The site on this CBM6 domain-containing protein from Streptosporangiales poses a mixed chemical problem. A loop of mostly small residues offers backbone but little side chain to grip, while nearby arginines, acids and leucines put opposite charges beside nonpolar surface.

Target sequence: MGAVPVVGEATAAPEGYVFAYQGSPTWVLVTMTAARRPDAYEVDLTTRDGRKVKLGNMTVQDGRGTWGATIPVAVHDILVLRFHTPGRDLLARFS

Starting antibody Fv: VH: QVQLVQSGAEVKKPGASVKVSCKASGYILLIDAIHWVRQAPGQGLEYMGWIRPSSDRTNYAQKFQGRVTMTRDTSISTVYMEVRRLRSDDTAVYYCATIDYYDAVWGQGTLVTVSS VL: DIVMTQSPSSLSASVGDRVTITCRASQNINKYIHWYQHEPGKAPKLLIYATSNLQGGVTSRFSGSGSGTDFTLTISTLQPEDFATYYCLQADSDRLTFGGGTKVDIK

Computed backbone of the complex, before any changes:
């Protein structure tokens, strides 16, 4: 399972990466890498059948840092993770 | 596989409006923002703005604020871009596109001619 | 909006030449710049994303470099199919902006 890039709503340039690990439970690790970006995100996941799952709040410093969460679905069921801020959203699209 | 298909060419008079459609795979509209770009004859590419159909959020380039409206109808996997109060310098080919890390997909373009 | 100043506006070159095109941003855009090739009558084609990443299916004759405010697209060995107009696109903000374009003509 390779890294999944986190990109802005209007851009293709990665601002971080998601690593997903199949297990009991499945979990994700998010690494944010871009400077001069927000420090706080609400994170959710959409499954391939359209079900939305809240994963919690991610806090990083100066736009950079690492965050993790367990998820109640298998890796192959993940369609997209979304990272919400008041100003803009980011997403990580699973293939 | 992933495609954006636009509505056909249009001829309009100054002062009128035009609404260009862009039909996408339903999969795209769950995730991606749809961007609109135009090119007038003899000119460069000009960015107009984007819509994210999943949230109905929009962002318009400063030049087009107040004149452009982007909307969506997710039931038919389609977004629309409308330019109001057309002028002759709005004559251009209009493109819808994704700017996705994995795919960069562009529609075939829609020629809009504004002539008196 | 962020202004992208692209230069030169046009150039003439021969097959086999090395071609360099530059864009300067009005503010720091980190590495969030894309390069497009555009032929009349066709949709634009993405060549390079995020400064230096080659898009799939694009020949390795194309490369990109730079950071901050100054960015470069290079064509190492110009081929007949490469004469087109090239654009940079800034993608650091939600209001993307194109450079003015560089028309590359065969001498």
């Amino acid at each position: 399972m390779g890294a999944v890039p986190v990109v802005g709503e209007a851009t293709a340039a990665p601002e971080g990466y998601v690593f997903a690990y199949q297990g009991s439970p499945t979990w994700v690790l998010v690494t944010m890498t871009a400077a001069r970006r927000p420090d706080a995100y609400e994170v959710d996941l959409t499954t391939r059948d359209g079900r939305k799952v809240k994963l919690g709040n991610m806090t990083v410093q100066d736009g950079r840092g690492t965050w993790g969460a367990t998820i109640p679905v298998a890796v192959h069921d993940i369609l997209v993770l979304r990272f919400h801020t008041p100003g803009r959203d980011l997403l990580a699209r699973f293939s | 596989q992933v495609q954006l298909v636009q509505s056909g060419a249009e001829v309009k008079k100054p002062g009128a409006s035009v609404k260009v459609s862009c039909k996408a795979s339903g999969y795209i509209l769950l995730i991606d923002a749809i961007h609109w770009v135009r090119q007038a004859p003899g000119q460069g590419l000009e960015y107009m703005g984007w819509i994210r159909p999943s949230s109905d959020r929009t962002n318009y380039a400063q030049k087009f604020q107040g004149r452009v409206t982007m909307t969506r109808d997710t039931s038919i996997s389609t977004v629309y871009m409308e330019v109001r109060r057309l002028r002759s310098d709005d004559t251009a080919v209009y493109y819808c596109a994704t700017i996705d890390y994995y795919d960069a997909v562009w529609g075939q373009g829609t020629l809009v001619t504004v002539s008196s | 909006d962020i202004v992208m100043t692209q230069s030169p506006s046009s150039l003439s070159a021969s097959v086999g030449d090395r071609v360099t095109i530059t864009c300067r941003a009005s503010q720091n855009i980190n590495k969030y710049i894309h390069w497009y090739q555009h032929e009349p009558g066709k949709a634009p084609k993405l060549l390079i994303y995020a400064t230096s990443n080659l898009q799939g299916g694009v020949t390795s004759r194309f490369s990109g470099s730079g950071s901050g405010t100054d960015f470069t697209l290079t064509i190492s060995t110009l081929q007949p199919e490469d004469f087109a107009t090239y654009y940079c696109l800034q993608a650091d903000s939600d209001r993307l902006t194109f450079g003015g374009g560089t028309k590359v003509d065969i001498k």

Binder residues carry H: or L: for the heavy or light chain and are numbered sequentially along each, while target residues have no prefix. All structures and outcomes here are computed, so experiments could tell a different story.

## Candidate 1: L:N28F

In simulations of the complex, L:N28F binds less favorably than the incumbent, which is the starting design. The CDR-L1 asparagine only grazes R36, and with phenylalanine the binder cannot be placed reliably. So light a contact does not explain the loss.

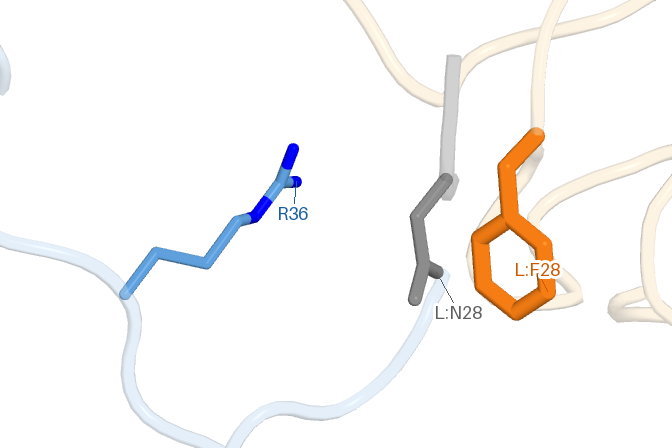
L:N28F near R36, with the old side chain gray, the new one orange and target residues blue. Dashes in these pictures mark polar contacts in a single prediction; the description keeps to bonds found in a majority of the models.

## Candidate 2: H:S54W/H:D100I/H:Y101V

If we introduce H:S54W/H:D100I/H:Y101V, predicted binding holds about steady, and the incumbent stays. The CDR-H2 tryptophan rests against R82, which serine hardly reaches. In CDR-H3, isoleucine gives up the salt bridge to R93, and valine keeps contact with A12 but not P5. Gains and losses may cancel.

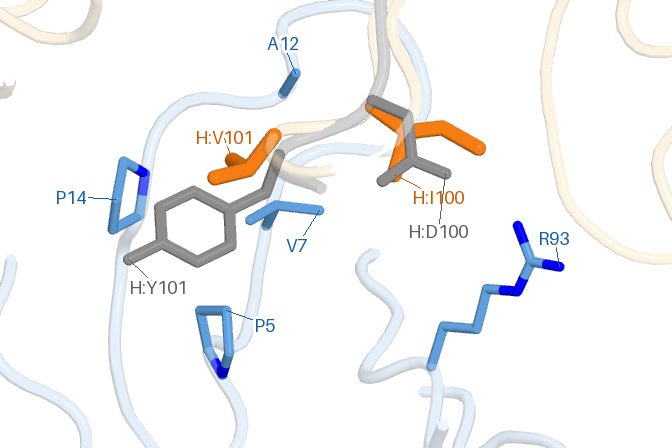
H:Y101V and H:D100I with target P5, A12, P14 and R93.

## Candidate 3: L:Y32V

The substitution L:Y32V is predicted to underperform the incumbent by a wide margin. This CDR-L1 tyrosine lies against A13 and E15 and hydrogen bonds to the P14 backbone. Valine yields no dependable pose, probably because it is too short to cover that stretch.

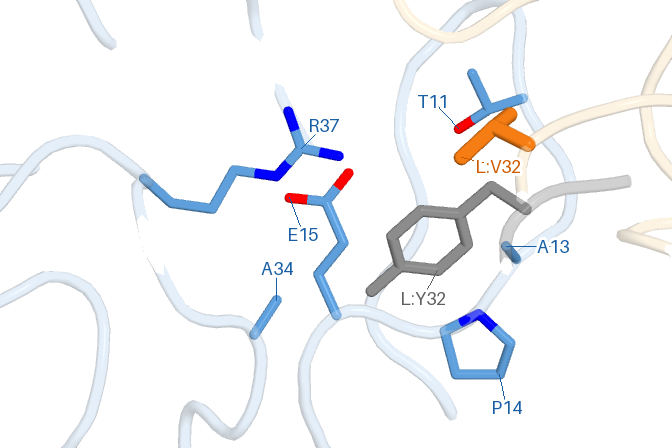
L:Y32V with target A13, P14, E15 and their neighbors.

## Candidate 4: H:Y27D

In the modelled complex, H:Y27D binds far less favorably than the incumbent. The CDR-H1 tyrosine contacts L79 and R93 and hydrogen bonds to the latter. Although aspartate could in principle pair with arginine, the binding geometry becomes uncertain, suggesting that charge cannot replace the ring's reach and surface.

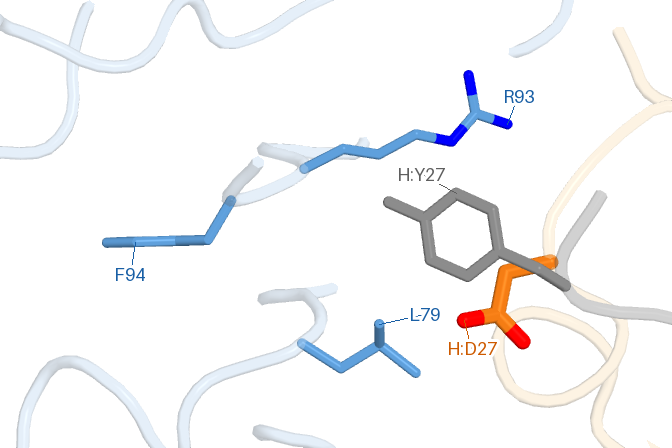
H:Y27D with target L79, R93 and F94.

## Candidate 5: H:L30I

With H:L30I, we can expect roughly unchanged binding, and the change is not kept. The CDR-H1 leucine touches L79 and makes a backbone hydrogen bond to R82, whereas isoleucine only brushes both. These contacts appear to contribute little.

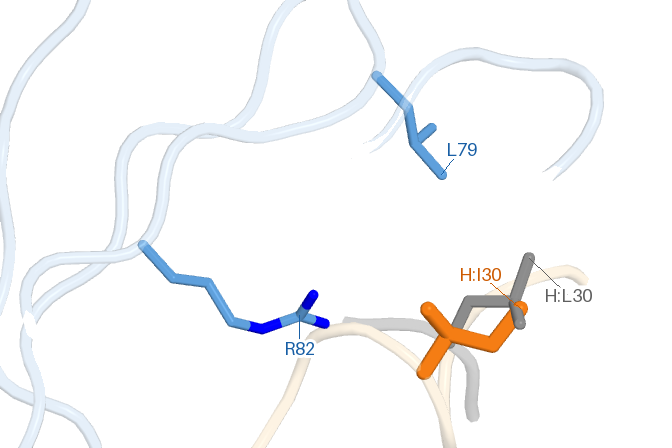
H:L30I beside target L79 and R82.

## Candidate 6: L:A91L

L:A91L outperforms the incumbent in the prediction and is carried forward. Both side chains meet T11 from CDR-L3, but leucine plausibly fills the space more completely.

The pose also shifts. H:Y101 gains a backbone-to-backbone hydrogen bond with T11, and H:R57 settles against E9, close to the like charge of R82. Meanwhile H:L30 loses its bond to R82, and H:I31 leaves L79 and L91. The benefit may come partly from this reseating.

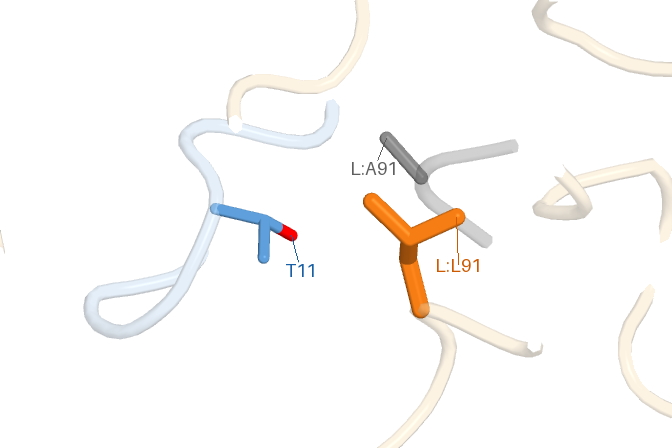
L:A91L beside target T11.

## Candidate 7: H:R57D/L:D92W/L:L96T

Simulated with the target, H:R57D/L:D92W/L:L96T binds far less favorably than the new incumbent. Before the changes, H:R57 in CDR-H2 forms salt bridges with E9 and D89, while in CDR-L3, L:D92 pairs with R37 and L:L96 contacts T11. Afterward, no trustworthy pose emerges. Placing an acid between acids is a likely cause, though its effect is not isolated.

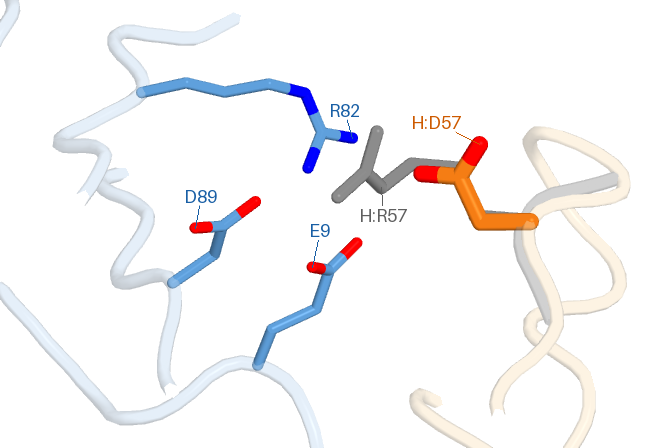
H:R57D laid onto the earlier pose, with target E9, R82 and D89.

## Candidate 8: H:H35W/L:N30D/L:D94K

If we introduce H:H35W/L:N30D/L:D94K, computed binding is much looser. Each original residue hydrogen bonds to target backbone: H:H35 in CDR-H1 at A10, L:N30 in CDR-L1 at A35, and L:D94 in CDR-L3 at G87 and D89. The variant has no reliable placement, even though lysine might suit nearby E9 and D89. Tryptophan may crowd A10, but any of the changes could be responsible.

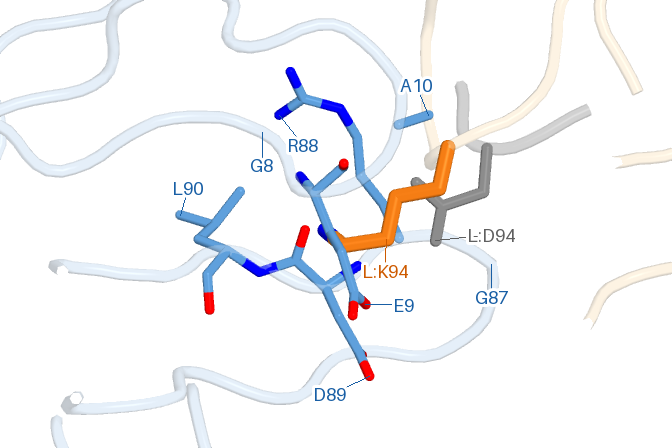
L:D94K laid onto the earlier pose, near target E9, G87, R88 and D89.

## Candidate 9: H:S54H/L:N30E/L:S93E

The set H:S54H/L:N30E/L:S93E is predicted to fall far behind the incumbent. H:S54 only skims R93, L:S93 in CDR-L3 lightly touches A10, G87 and R88, and L:N30 bonds to the A35 backbone. The variant's position is unresolved, so the contacts leave the cause unclear.

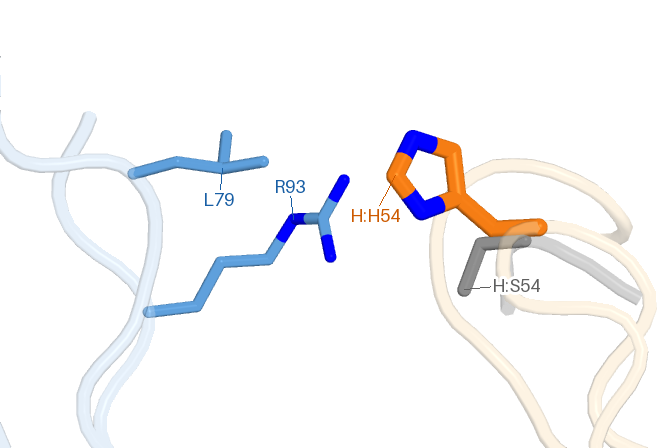
H:S54H laid onto the earlier pose, with target L79 and R93.

## Candidate 10: H:I28T/H:D32Y/H:R52F

In simulations, H:I28T/H:D32Y/H:R52F binds far more favorably and becomes the incumbent, retaining L:A91L. Neither CDR-H1 position contacts the target steadily, before or after. In CDR-H2, phenylalanine gives up arginine's hydrogen bond to the E9 backbone but lies against both E9 and L91.

Elsewhere, H:A33 meets A10, and R36 trades contact with L:N28 for packing against L:Y32 and a salt bridge with L:D92. The hydrogen bonds from L:N30 to A35 and L:Y32 to P14 disappear. Covering nonpolar L91 with a ring is a plausible source of the gain, but the credit belongs to the whole set.

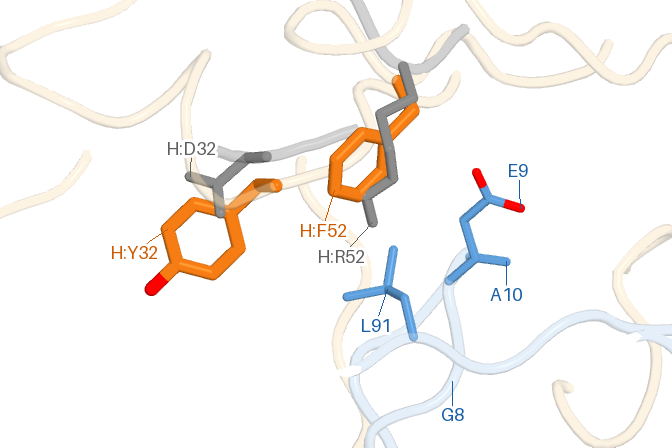
H:R52F and H:D32Y with target G8, E9, A10 and L91.

## Candidate 11: H:S55H/L:D92Y/L:D94Y

With H:S55H/L:D92Y/L:D94Y, we can expect much looser binding. The binder adopts a different pose. In CDR-H2, histidine hydrogen bonds to D89, where serine only grazes E9 and R82. L:Y92 loses the R36 salt bridge and finds no lasting partner, while L:Y94 leaves G87, R88 and D89 for E42, T85 and P86. The aspartates may help hold CDR-L3 in register.

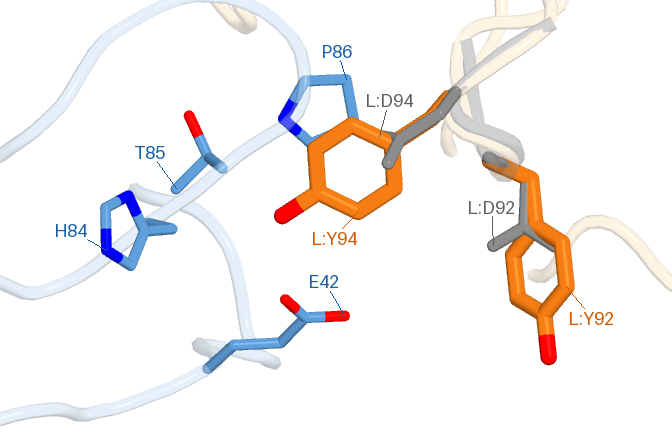
L:D94Y and L:D92Y with target E42, H84, T85 and P86, the old binder laid onto the new pose.

## Candidate 12: H:Y101Q

H:Y101Q roughly matches the incumbent in predicted binding and is not adopted. Tyrosine contacts A13 and P14 and pairs its backbone with that of T11, whereas glutamine merely brushes A12. As the pose shifts, the H:H35 bond to A10 is lost, but H:Y27 engages R48 and L79, which may compensate.

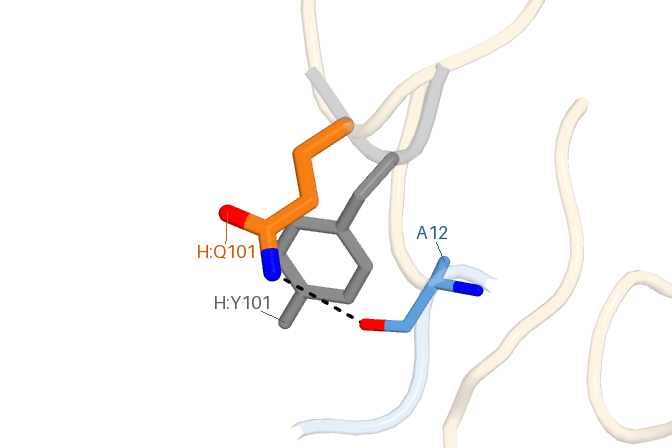
H:Y101Q near target A12, the old binder laid onto the new pose.

## Candidate 13: H:A33S

In the modelled complex, H:A33S binds far less favorably than the incumbent. Serine keeps this CDR-H1 position's contact with A10 and adds a hydrogen bond to the E9 backbone, yet L:Y32 and L:D92 both lose R36. That distant loss, or the cost of burying a hydroxyl, may outweigh the new bond. Local contacts alone do not explain so large a drop.

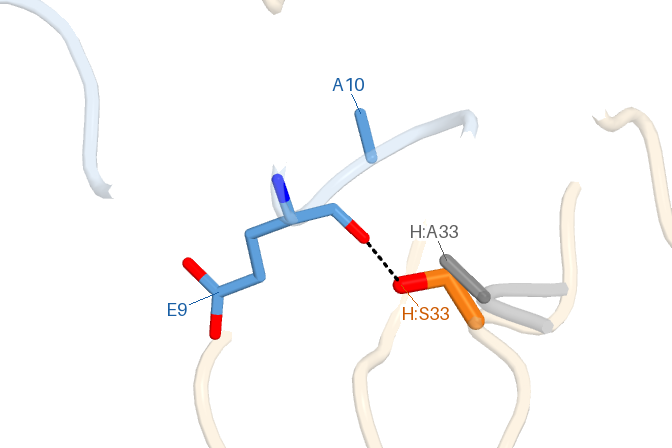
H:A33S beside target E9 and A10.

## Candidate 14: H:W50N

If we introduce H:W50N, predicted binding loosens. The CDR-H2 tryptophan covers E9 and A10, while asparagine scarcely reaches A10, and H:R57 also stops packing against E9. H:F52 picks up A10 and L:Y32 gains P14 and E15, but these contacts apparently cannot replace the broad indole surface.

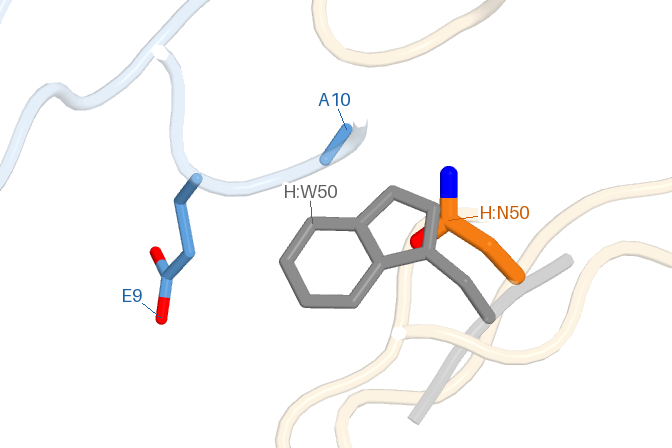
H:W50N beside target E9 and A10.

## Candidate 15: L:D94Y

On its own, L:D94Y is predicted to underperform the incumbent. Aspartate fits against G87 and R88 and bonds to the G87 and D89 backbone, whereas tyrosine only skims T11. The light chain's hold on R36 also goes. The aspartate's fit seems worth more than relief from the like charges of nearby E9 and D89.

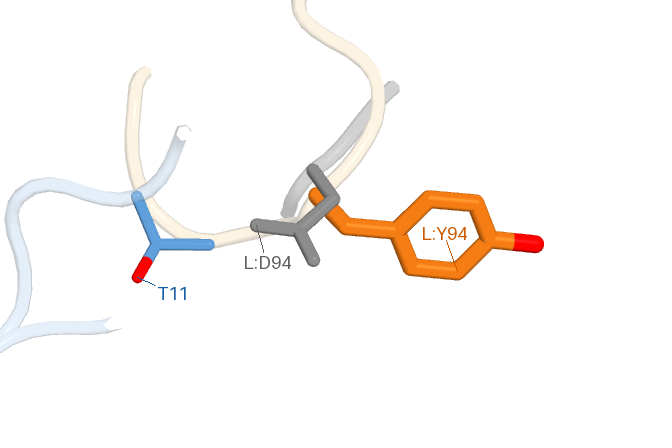
L:D94Y near target T11, the old binder laid onto the new pose.

## Candidate 16: H:S55W/H:Y102L/L:S93Q

Simulations show H:S55W/H:Y102L/L:S93Q binding far less favorably than the incumbent. Tryptophan turns a marginal contact into packing against E9, R82, H84 and D89. The CDR-H3 leucine loses tyrosine's faint touch on P14, and glutamine grazes T11 instead of G87. The pose shifts toward L79, costing the H:A33 packing and H:H35 hydrogen bond at A10. The added surface may come at the expense of the grip on that loop.

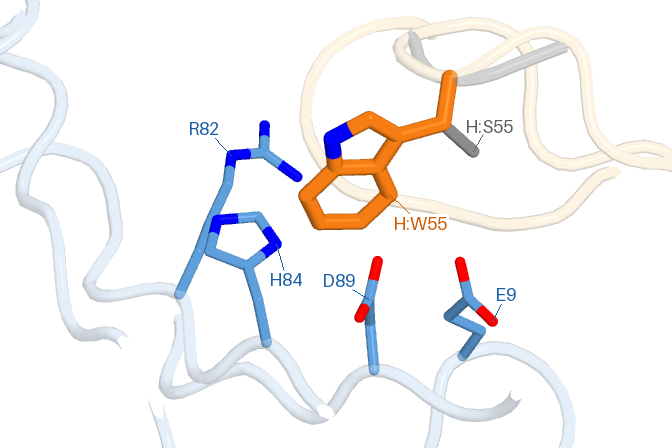
H:S55W with target E9, R82, H84 and D89, the old binder laid onto the new pose.

## Candidate 17: H:W50K

With H:W50K, we can expect much looser binding. The ring covering E9 and A10 is removed, and no convincing pose remains. Lysine could pair with E9, but this result and the asparagine variant together suggest that the position needs a broad, largely nonpolar face.

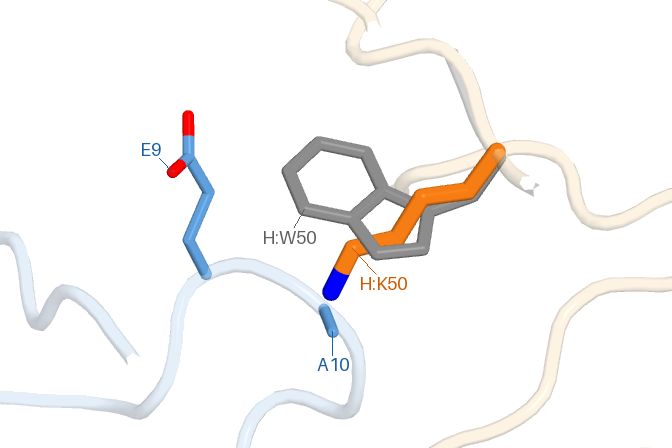
H:W50K laid onto the earlier pose, with target E9 and A10.

## The resulting design

The best design is candidate 10, which carries H:I28T/H:D32Y/H:R52F/L:A91L. It is predicted to bind far better than the start, with moderate confidence in its modelled interface.

Final sequence: VH: QVQLVQSGAEVKKPGASVKVSCKASGYTLLIYAIHWVRQAPGQGLEYMGWIFPSSDRTNYAQKFQGRVTMTRDTSISTVYMEVRRLRSDDTAVYYCATIDYYDAVWGQGTLVTVSS VL: DIVMTQSPSSLSASVGDRVTITCRASQNINKYIHWYQHEPGKAPKLLIYATSNLQGGVTSRFSGSGSGTDFTLTISTLQPEDFATYYCLQLDSDRLTFGGGTKVDIK

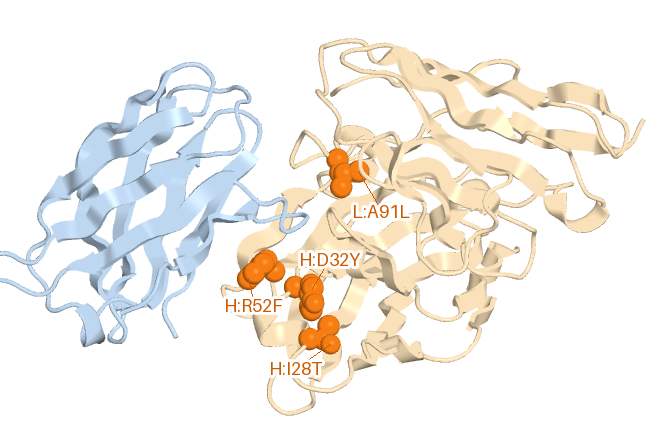
The final complex, with the target pale blue, the binder pale orange and side chains that differ from the start as orange spheres.

## What this target wants

The predictions favor a close fit around the target loop from E9 to P14. That means aromatic surface at H:W50, a small nonpolar residue at H:A33, and H:H35 bonding to the A10 backbone. H:F52 extends the cover to L91, although it is tested only within a set. L:L91 and L:L96 supply aliphatic bulk against T11, and L:Y32 provides a ring spanning A13 and R36.

Around this core, the favored design keeps H:R57 positive beside E9 and D89, L:D92 negative beside R36, and the short polar L:D94 against G87 to D89. Of these, only L:D94 is tested alone. H:L30 tolerates isoleucine and H:Y101 tolerates glutamine, without predicted gain.

The predictions argue against trading the rings at H:W50, L:Y32 or, in the starting pose, H:Y27 for small or charged side chains. They also disfavor a hydroxyl at H:A33 and tyrosine at L:D94. A new hydrogen bond or a larger contact patch is a poor trade in these models when it comes with a weaker hold on A10 or R36.